Nanobody design against a Pantoea antirestriction protein

The target was an antirestriction protein from Pantoea, possibly a single domain of it. The site was a mostly helical surface with a mix of aromatic, aliphatic and charged side chains, and the binder was a nanobody of 114 residues. All structures and changes in binding described here were computed, not measured in the lab.

Target sequence: MQEMNQARFAEGDARMSFLPMLFSSDFLRSEVNVYHYAERFLEGYKGGFWEFVQLPNGGGFMQPPGKEYRFQNPENWTDMIVSAEAAGIILTALVLNHRSWMHSHHDQEELCAHFCERYEQLMVYADTHTEGGAVFRALD

Starting nanobody sequence: QVQLQESGGGLVQAGGSLRLSCAASGSIRRALFLGWYRQAPGKQREFVAISALIYKKYAGSVKGRFTISRDNAKNTVYLQMNSLEPEDTAVYYCNVKRRSTNYWGQGTQVTVSA

Backbone model:
Amino acid sequence: MQEMNQARFAEGDARMSFLPMLFSSDFLRSEVNVYHYAERFLEGYKGGFWEFVQLPNGGGFMQPPGKEYRFQNPENWTDMIVSAEAAGIILTALVLNHRSWMHSHHDQEELCAHFCERYEQLMVYADTHTEGGAVFRALD
Amino acid sequence: QVQLQESGGGLVQAGGSLRLSCAASGSIRRALFLGWYRQAPGKQREFVAISALIYKKYAGSVKGRFTISRDNAKNTVYLQMNSLEPEDTAVYYCNVKRRSTNYWGQGTQVTVSA
């Protein structure tokens, strides 16, 4: 029996449960924040059908449509071409960071801990990813 | 498990500067929340500074004088302390939050003389 050790797209019923798994009870606002960050940071992003990617170590990320994007964030001097997968990792990590900060300051400790766990799971995946260096630079 | 070790404390005159360092045994790039707290003799440990990537917050008594930063390549958290006052005298502790667990260092003594 082959062990599952790869990221995979959520299909069918798994798509229905993906966002609550990733963002807990905060999933509606978190999803909207991912789309807003895509509009802000991905040059030429025009919306479309996103994939929901499940990670082998738990958690996941949202992946924008298409093949690649120019990710631009002048606040940390980032301007690079990344795959849609790496873009999704970066955008999801940014939202997990932002929402955890908000939960921390509104005495929502359980939500904060959840977002910190999903962030750690995503960073573990990024450590083994061929574009991990780009992901980490975008998040500095 | 994350092990933390602070350094850079010492004796300094009022108006001086110190830079505290906190070396971590595990990768700090996986942890969102990093912070500094301090404890003066006979008092409770109090918040000094906290960061989550670009987000930072400081205690009112140190805002404008202290700066928290991190260097993921060196796996180190820093606290730059400027315009030190005698009231800043304390043992300073760094903190890393993993999920719901807070990890603390052993502390480094900072003494500010008039």

Numbering runs sequentially along each chain and follows no antibody scheme. Mutated positions always belong to the binder, and the residues they touch belong to the target. The starting design, which served as the first lead, met the target through CDR1 (positions 29 to 33), CDR2 (50 to 57) and CDR3 (97 to 99). Each trial applied two mutations together to the current lead, so no outcome can be assigned to one mutation alone.

Trial 1 changed R to Q at position 30 and R to E at position 98. R30 had lain against target M123 and V124 and formed a salt bridge with D127, while R98 had paired with E120. Predicted binding trailed that of the current lead by a wide margin, and the variant could not be placed reliably on the target. Removing two positive charges and adding a negative one probably suited this acidic stretch poorly.

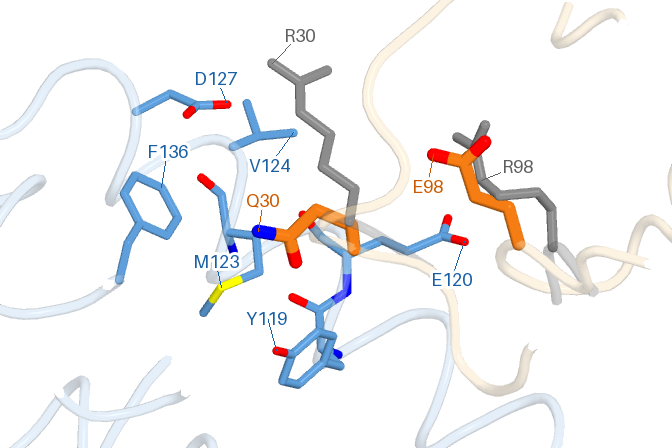
R to Q at 30 and R to E at 98, laid onto the earlier pose near target M123, V124, D127 and E120, with old side chains gray, new ones orange and target residues blue. Dashes in these pictures mark polar contacts in a single prediction; the description keeps to bonds found in a majority of the models.

Trial 2 changed Y to H at position 55 and R to Y at position 98. Y55 had rested on target N97, H98 and W101, with a hydrogen bond to H98, and R98 had its bridge to E120. The pair likely made the nanobody a much looser binder than the current lead. No dependable pose emerged. Histidine offers a smaller, more polar ring, and tyrosine cannot form a salt bridge, so either could have mattered.

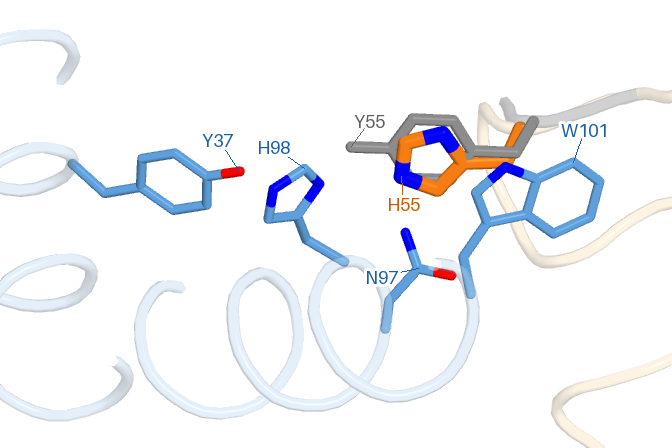
Y to H at position 55, with target Y37, N97, H98 and W101.

Trial 3 changed Y to F at position 55 and K to M at position 97. The tyrosine had touched target N97, H98 and W101, and the lysine had formed a salt bridge with E109. Compared with the current lead, the variant's predicted binding was judged worse. F55 kept H98 and W101 but had no hydroxyl for the hydrogen bond, and M97 settled on C112. The pose shifted, adding a few contacts but pulling binder F33 off C112 and C116. The new nonpolar contacts may not have repaid the loss of two polar ones.

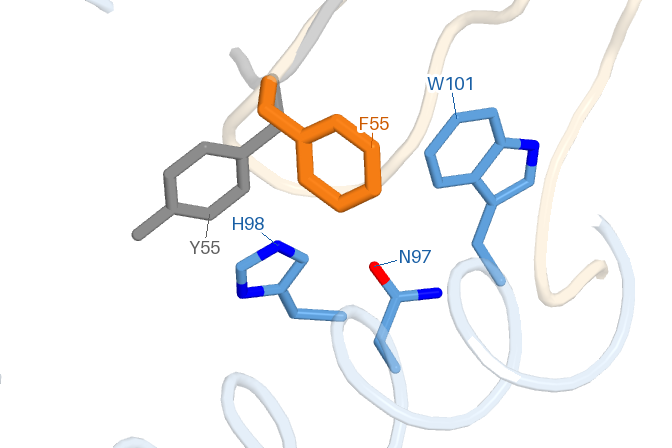
Y to F at position 55, with the old binder laid onto the new pose beside target N97, H98 and W101.

Trial 4 changed L to M at position 32 and R to D at position 99. L32 had sat against target N97, C116 and Y119, and R99 had bridged to both E117 and E120. With these mutations, contact with the target was expected to weaken. In a shifted pose, M32 kept the leucine's partners and added S100 and a backbone hydrogen bond to N97. D99, however, lay close to the like charge of E120, and that swap of attraction for repulsion was the more plausible cost.

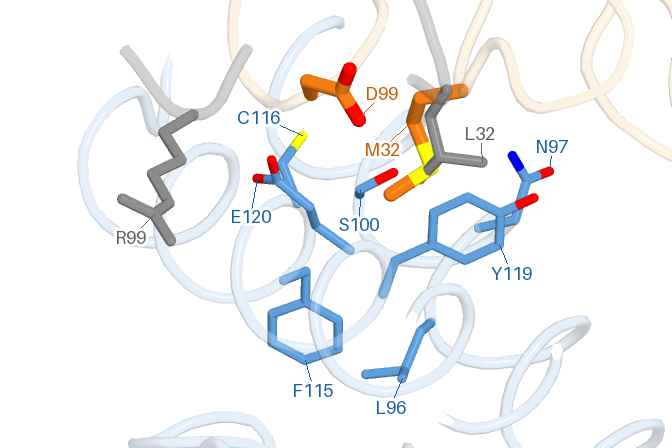
L to M at 32 and R to D at 99, with target N97, S100, C116, Y119 and E120.

Trial 5 changed L to N at position 53 and R to N at position 99. L53 had leaned on target N97 and Y119, and R99 had held its two glutamates. Modelled binding afterwards was far worse than that of the current lead, with no trustworthy pose to inspect. Asparagine supplies neither leucine's hydrophobic surface nor arginine's charge, so two separate anchors may have gone at once.

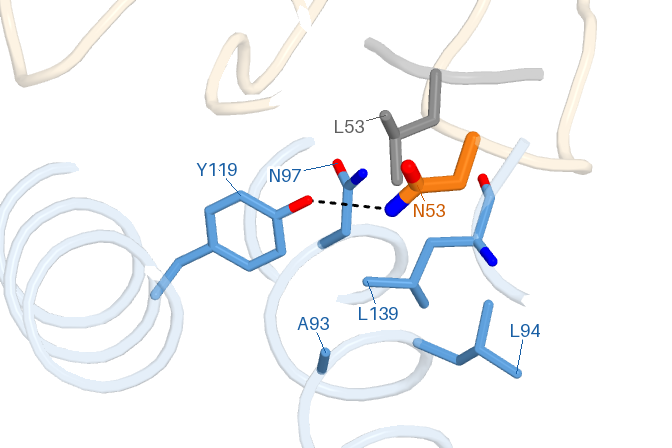
L to N at position 53, with target L94, N97, Y119 and L139.

Trial 6 changed F to W at position 33 and K to E at position 57. F33 had contacted target S100, W101, S104, C112 and C116, and K57 had lain along W101 and H105. Predicted binding surpassed that of the current lead, and both mutations were carried forward. W33 kept S100, W101 and S104 but left the cysteines, while E57 only grazed W101, M102 and H105. The pose moved, bringing framework residue F47 onto W101 and giving binder R30 a salt bridge to E120 and binder L32 a backbone hydrogen bond to N97. Neither new side chain gained close contacts, so the benefit may have come from how the whole nanobody was reseated.

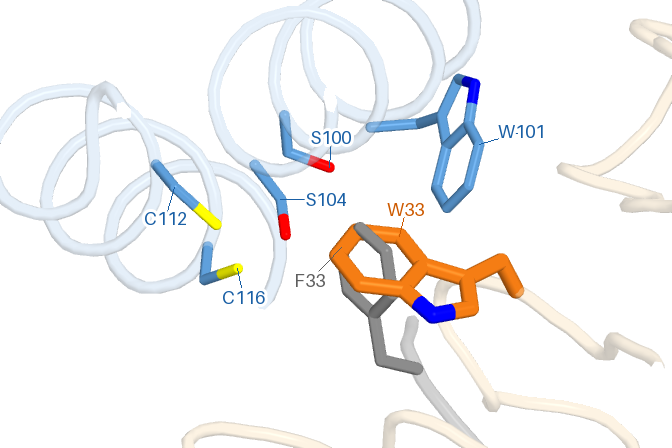
F to W at position 33, with target S100, W101, S104, C112 and C116.

Trial 7 changed L to M at position 34 and A to L at position 52. L34 had made no consistent contact with the target, and A52 had only brushed N97 and W101. These mutations likely made the nanobody a tighter binder, and the variant became the current lead. M34 still stood apart from the interface, but L52 reached H98 and W101. Binder L53 gained a backbone hydrogen bond to N97, and binder Y55 moved from W101 toward target Y37 and R40. Leucine plausibly filled space that alanine had left open, although an indirect effect of M34 could not be excluded.

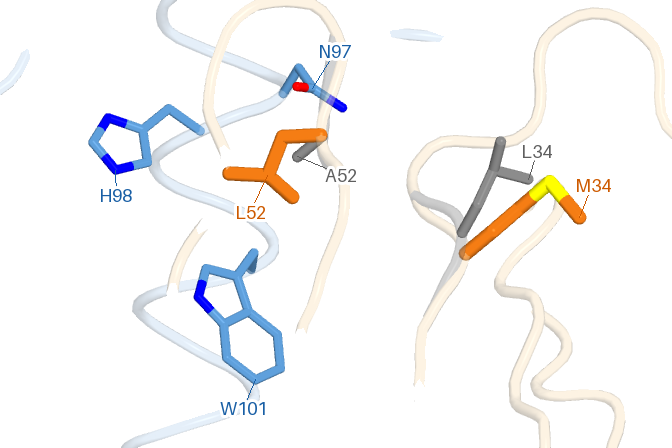
A to L at 52 and L to M at 34, with target N97, H98 and W101.

Trial 8 changed L to Y at position 53 and Y to H at position 55. L53 had nestled among target L94, N97, Y119 and L139. Y55 had touched target Y37, R40 and H98, hydrogen bonding to the first two. Set against the current lead, the variant was judged worse in predicted binding. Y53 kept the same neighbours but traded the backbone bond to N97 for a hydrogen bond to Y119, and H55 lost R40 altogether. The shorter reach of histidine or the extra bulk at 53 may have loosened the fit of CDR2.

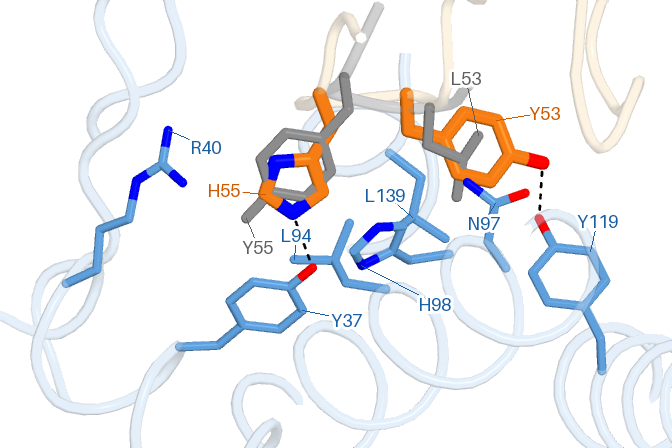
L to Y at 53 and Y to H at 55, with target Y37, R40, L94, N97, H98, Y119 and L139.

Trial 9 changed L to N at position 32 and Y to F at position 55. L32 had touched target C116 and Y119 and bonded through its backbone to N97, while Y55 had hydrogen bonded to target Y37 and R40. With this pair applied, contact with the target was predicted to strengthen, and both mutations joined the current lead. N32 kept only the backbone bond. F55 gave up its hydrogen bonds and sat among target Y37, F41, L94 and H98. Elsewhere, binder Y37 bonded to W101, binder E57 bonded to H98 and binder I54 reached L139, though binder R99 lost its bridge to E120.

Without a hydroxyl, the ring could apparently settle into a more hydrophobic pocket. The same mutation had been part of a variant predicted to bind less well in trial 3, so its value probably depended on its partner mutation or on the pose established since.

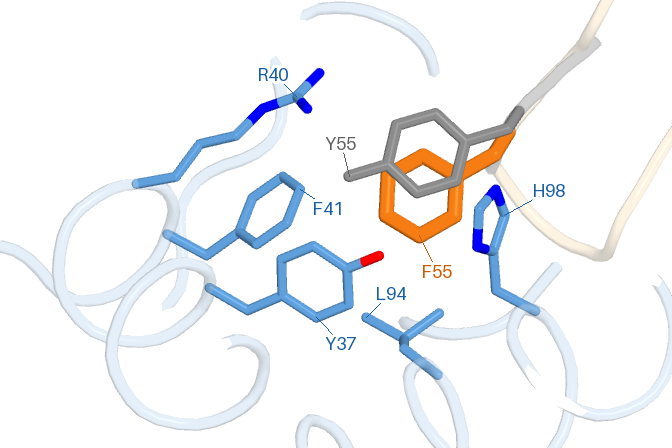
Y to F at position 55, with target Y37, R40, F41, L94 and H98.

Trial 10 changed L to Y at position 52 and F to Y at position 55. L52 had rested on target H98 and W101, and F55 had occupied the pocket of target Y37, F41, L94 and H98. Computed binding fell far below that of the current lead, and no convincing pose was found. Tyrosine had been accommodated at 55 in earlier leads, which cast some suspicion on crowding by the large ring at 52.

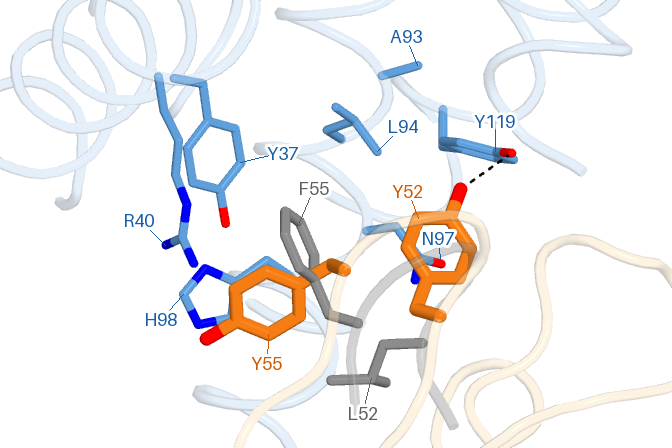
F to Y at 55 and L to Y at 52, with target Y37, R40, L94, N97 and H98.

Trial 11 changed L to F at position 52 and F to S at position 55. The leucine had lain against target H98 and W101, and the phenylalanine against target Y37, F41, L94 and H98. The result was likely a far looser binder than the current lead, again without a reliable placement. Serine would leave the pocket largely empty, and a rigid ring at 52 may not fit where leucine did.

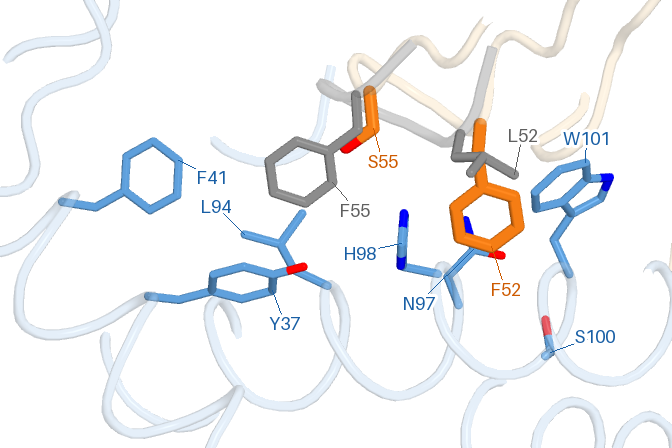
L to F at 52 and F to S at 55, laid onto the earlier pose beside target Y37, F41, L94, H98 and W101.

Trial 12 changed W to F at position 33 and E to S at position 57. W33 had covered target S100, W101 and S104, and E57 had touched W101 and hydrogen bonded to H98. In the comparison with the current lead, predicted binding came out much worse. F33 and S57 each held only W101. Binder Y37 lost its bond to W101, and binder F55 slipped off H98. Despite some gains elsewhere, the smaller side chains seemed to undo the network around these two target residues.

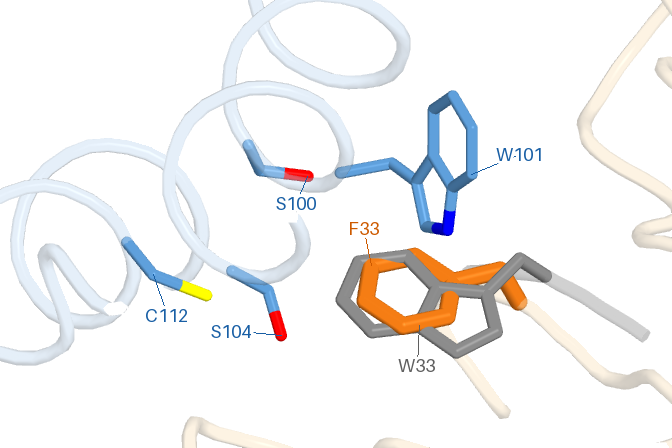
W to F at position 33, with target S100, W101, S104 and C112.

Trial 13 changed W to N at position 33 and F to Y at position 55. The tryptophan had spanned target S100, W101 and S104, and the phenylalanine had filled its pocket beside F41 and L94. With both changed, contact with the target was expected to weaken greatly. N33 made a hydrogen bond to N97 but none of the former packing. Y55 returned to bonding with target Y37 and R40, leaving F41 and L94. The new hydrogen bonds probably could not replace the buried ring surface.

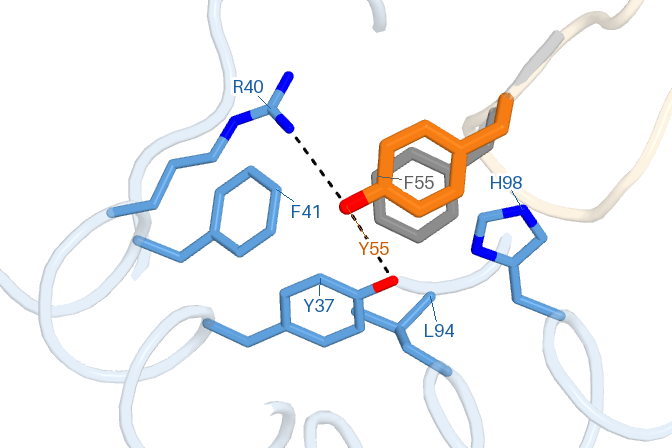
F to Y at position 55, with target Y37, R40, F41, L94 and H98.

Trial 14 changed N to R at position 32 and F to P at position 55. N32 had contributed just its backbone bond to target N97, while F55 had touched target Y37, F41, L94 and H98. Modelled binding after these mutations was far worse than that of the current lead. R32 was well connected, adding hydrogen bonds to N97 and S100, contact with Y119 and a salt bridge to E120. P55 kept only target Y37 and H98, and binder I54 came off L139. The underfilled pocket, perhaps with proline straining the loop, likely outweighed whatever arginine offered.

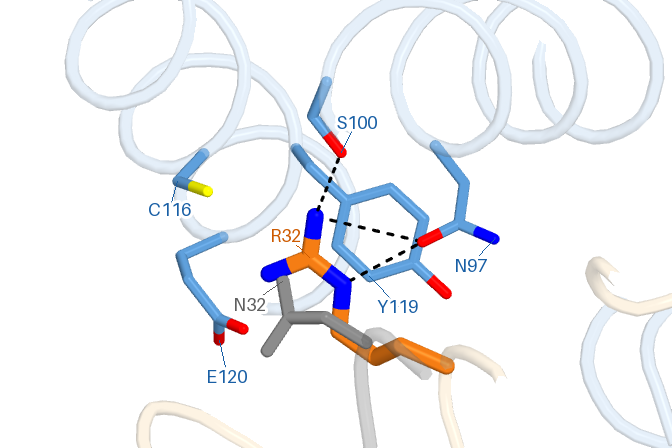
N to R at position 32, with target N97, S100, C116, Y119 and E120.

Trial 15 changed L to R at position 52 and F to Y at position 55. L52 had sat on target H98 and W101, with F55 in the adjoining pocket. Predicted binding lagged far behind that of the current lead, and the variant had no credible pose. A long, charged side chain may have been hard to bury at 52, though the added hydroxyl at 55 could also have contributed.

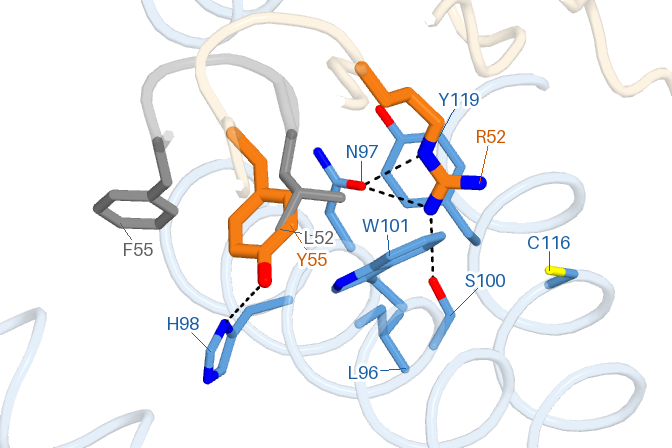
F to Y at 55 and L to R at 52, with target N97, H98, S100 and W101.

The best design overall was the lead from trial 9, carrying N32, W33, M34, L52, F55 and E57. It was predicted to bind far better than the starting design, and its interface was modelled with confidence.

Final nanobody sequence: QVQLQESGGGLVQAGGSLRLSCAASGSIRRANWMGWYRQAPGKQREFVAISLLIFKEYAGSVKGRFTISRDNAKNTVYLQMNSLEPEDTAVYYCNVKRRSTNYWGQGTQVTVSA

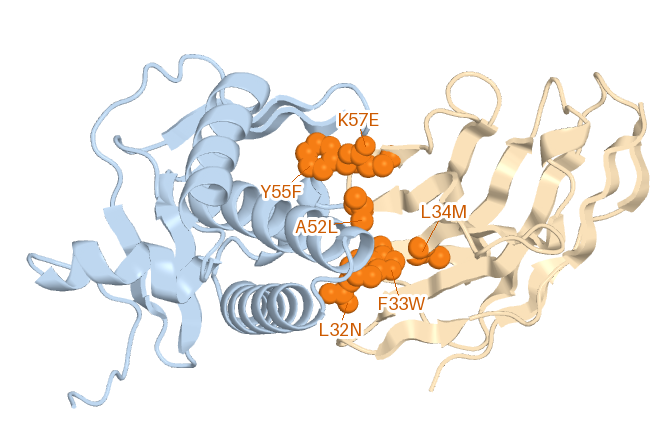
The final complex, with the target pale blue, the binder pale orange and side chains that differ from the start shown as orange spheres.

The predictions favored a binder that enclosed target W101 and H98. Tryptophan at 33 and leucine at 52 did this, supported by binder Y37, F47 and I50 and by a glutamate at 57 that hydrogen bonded to H98. They also favored hydrophobic side chains across the patch of target Y37, F41, L94, Y119 and L139, namely leucine at 53, isoleucine at 54 and phenylalanine at 55. Position 32 made do with a backbone bond to target N97. At the rim, binder R30 paired with D127 and binder N72 bonded to D140.

The predictions disfavored variants with a smaller residue at 33, an aromatic or arginine at 52, a polar replacement at 53, or histidine, serine or proline at 55. Every return to tyrosine at 55 also fared badly, though always alongside another mutation. In the starting pose, removing positive charge near target E109, E117, E120 and D127 was consistently unfavorable, although the CDR3 salt bridges were absent from the final interface. Overall, the models preferred well-fitted nonpolar surface in the centre of this site to extra hydrogen bonds gained at its expense.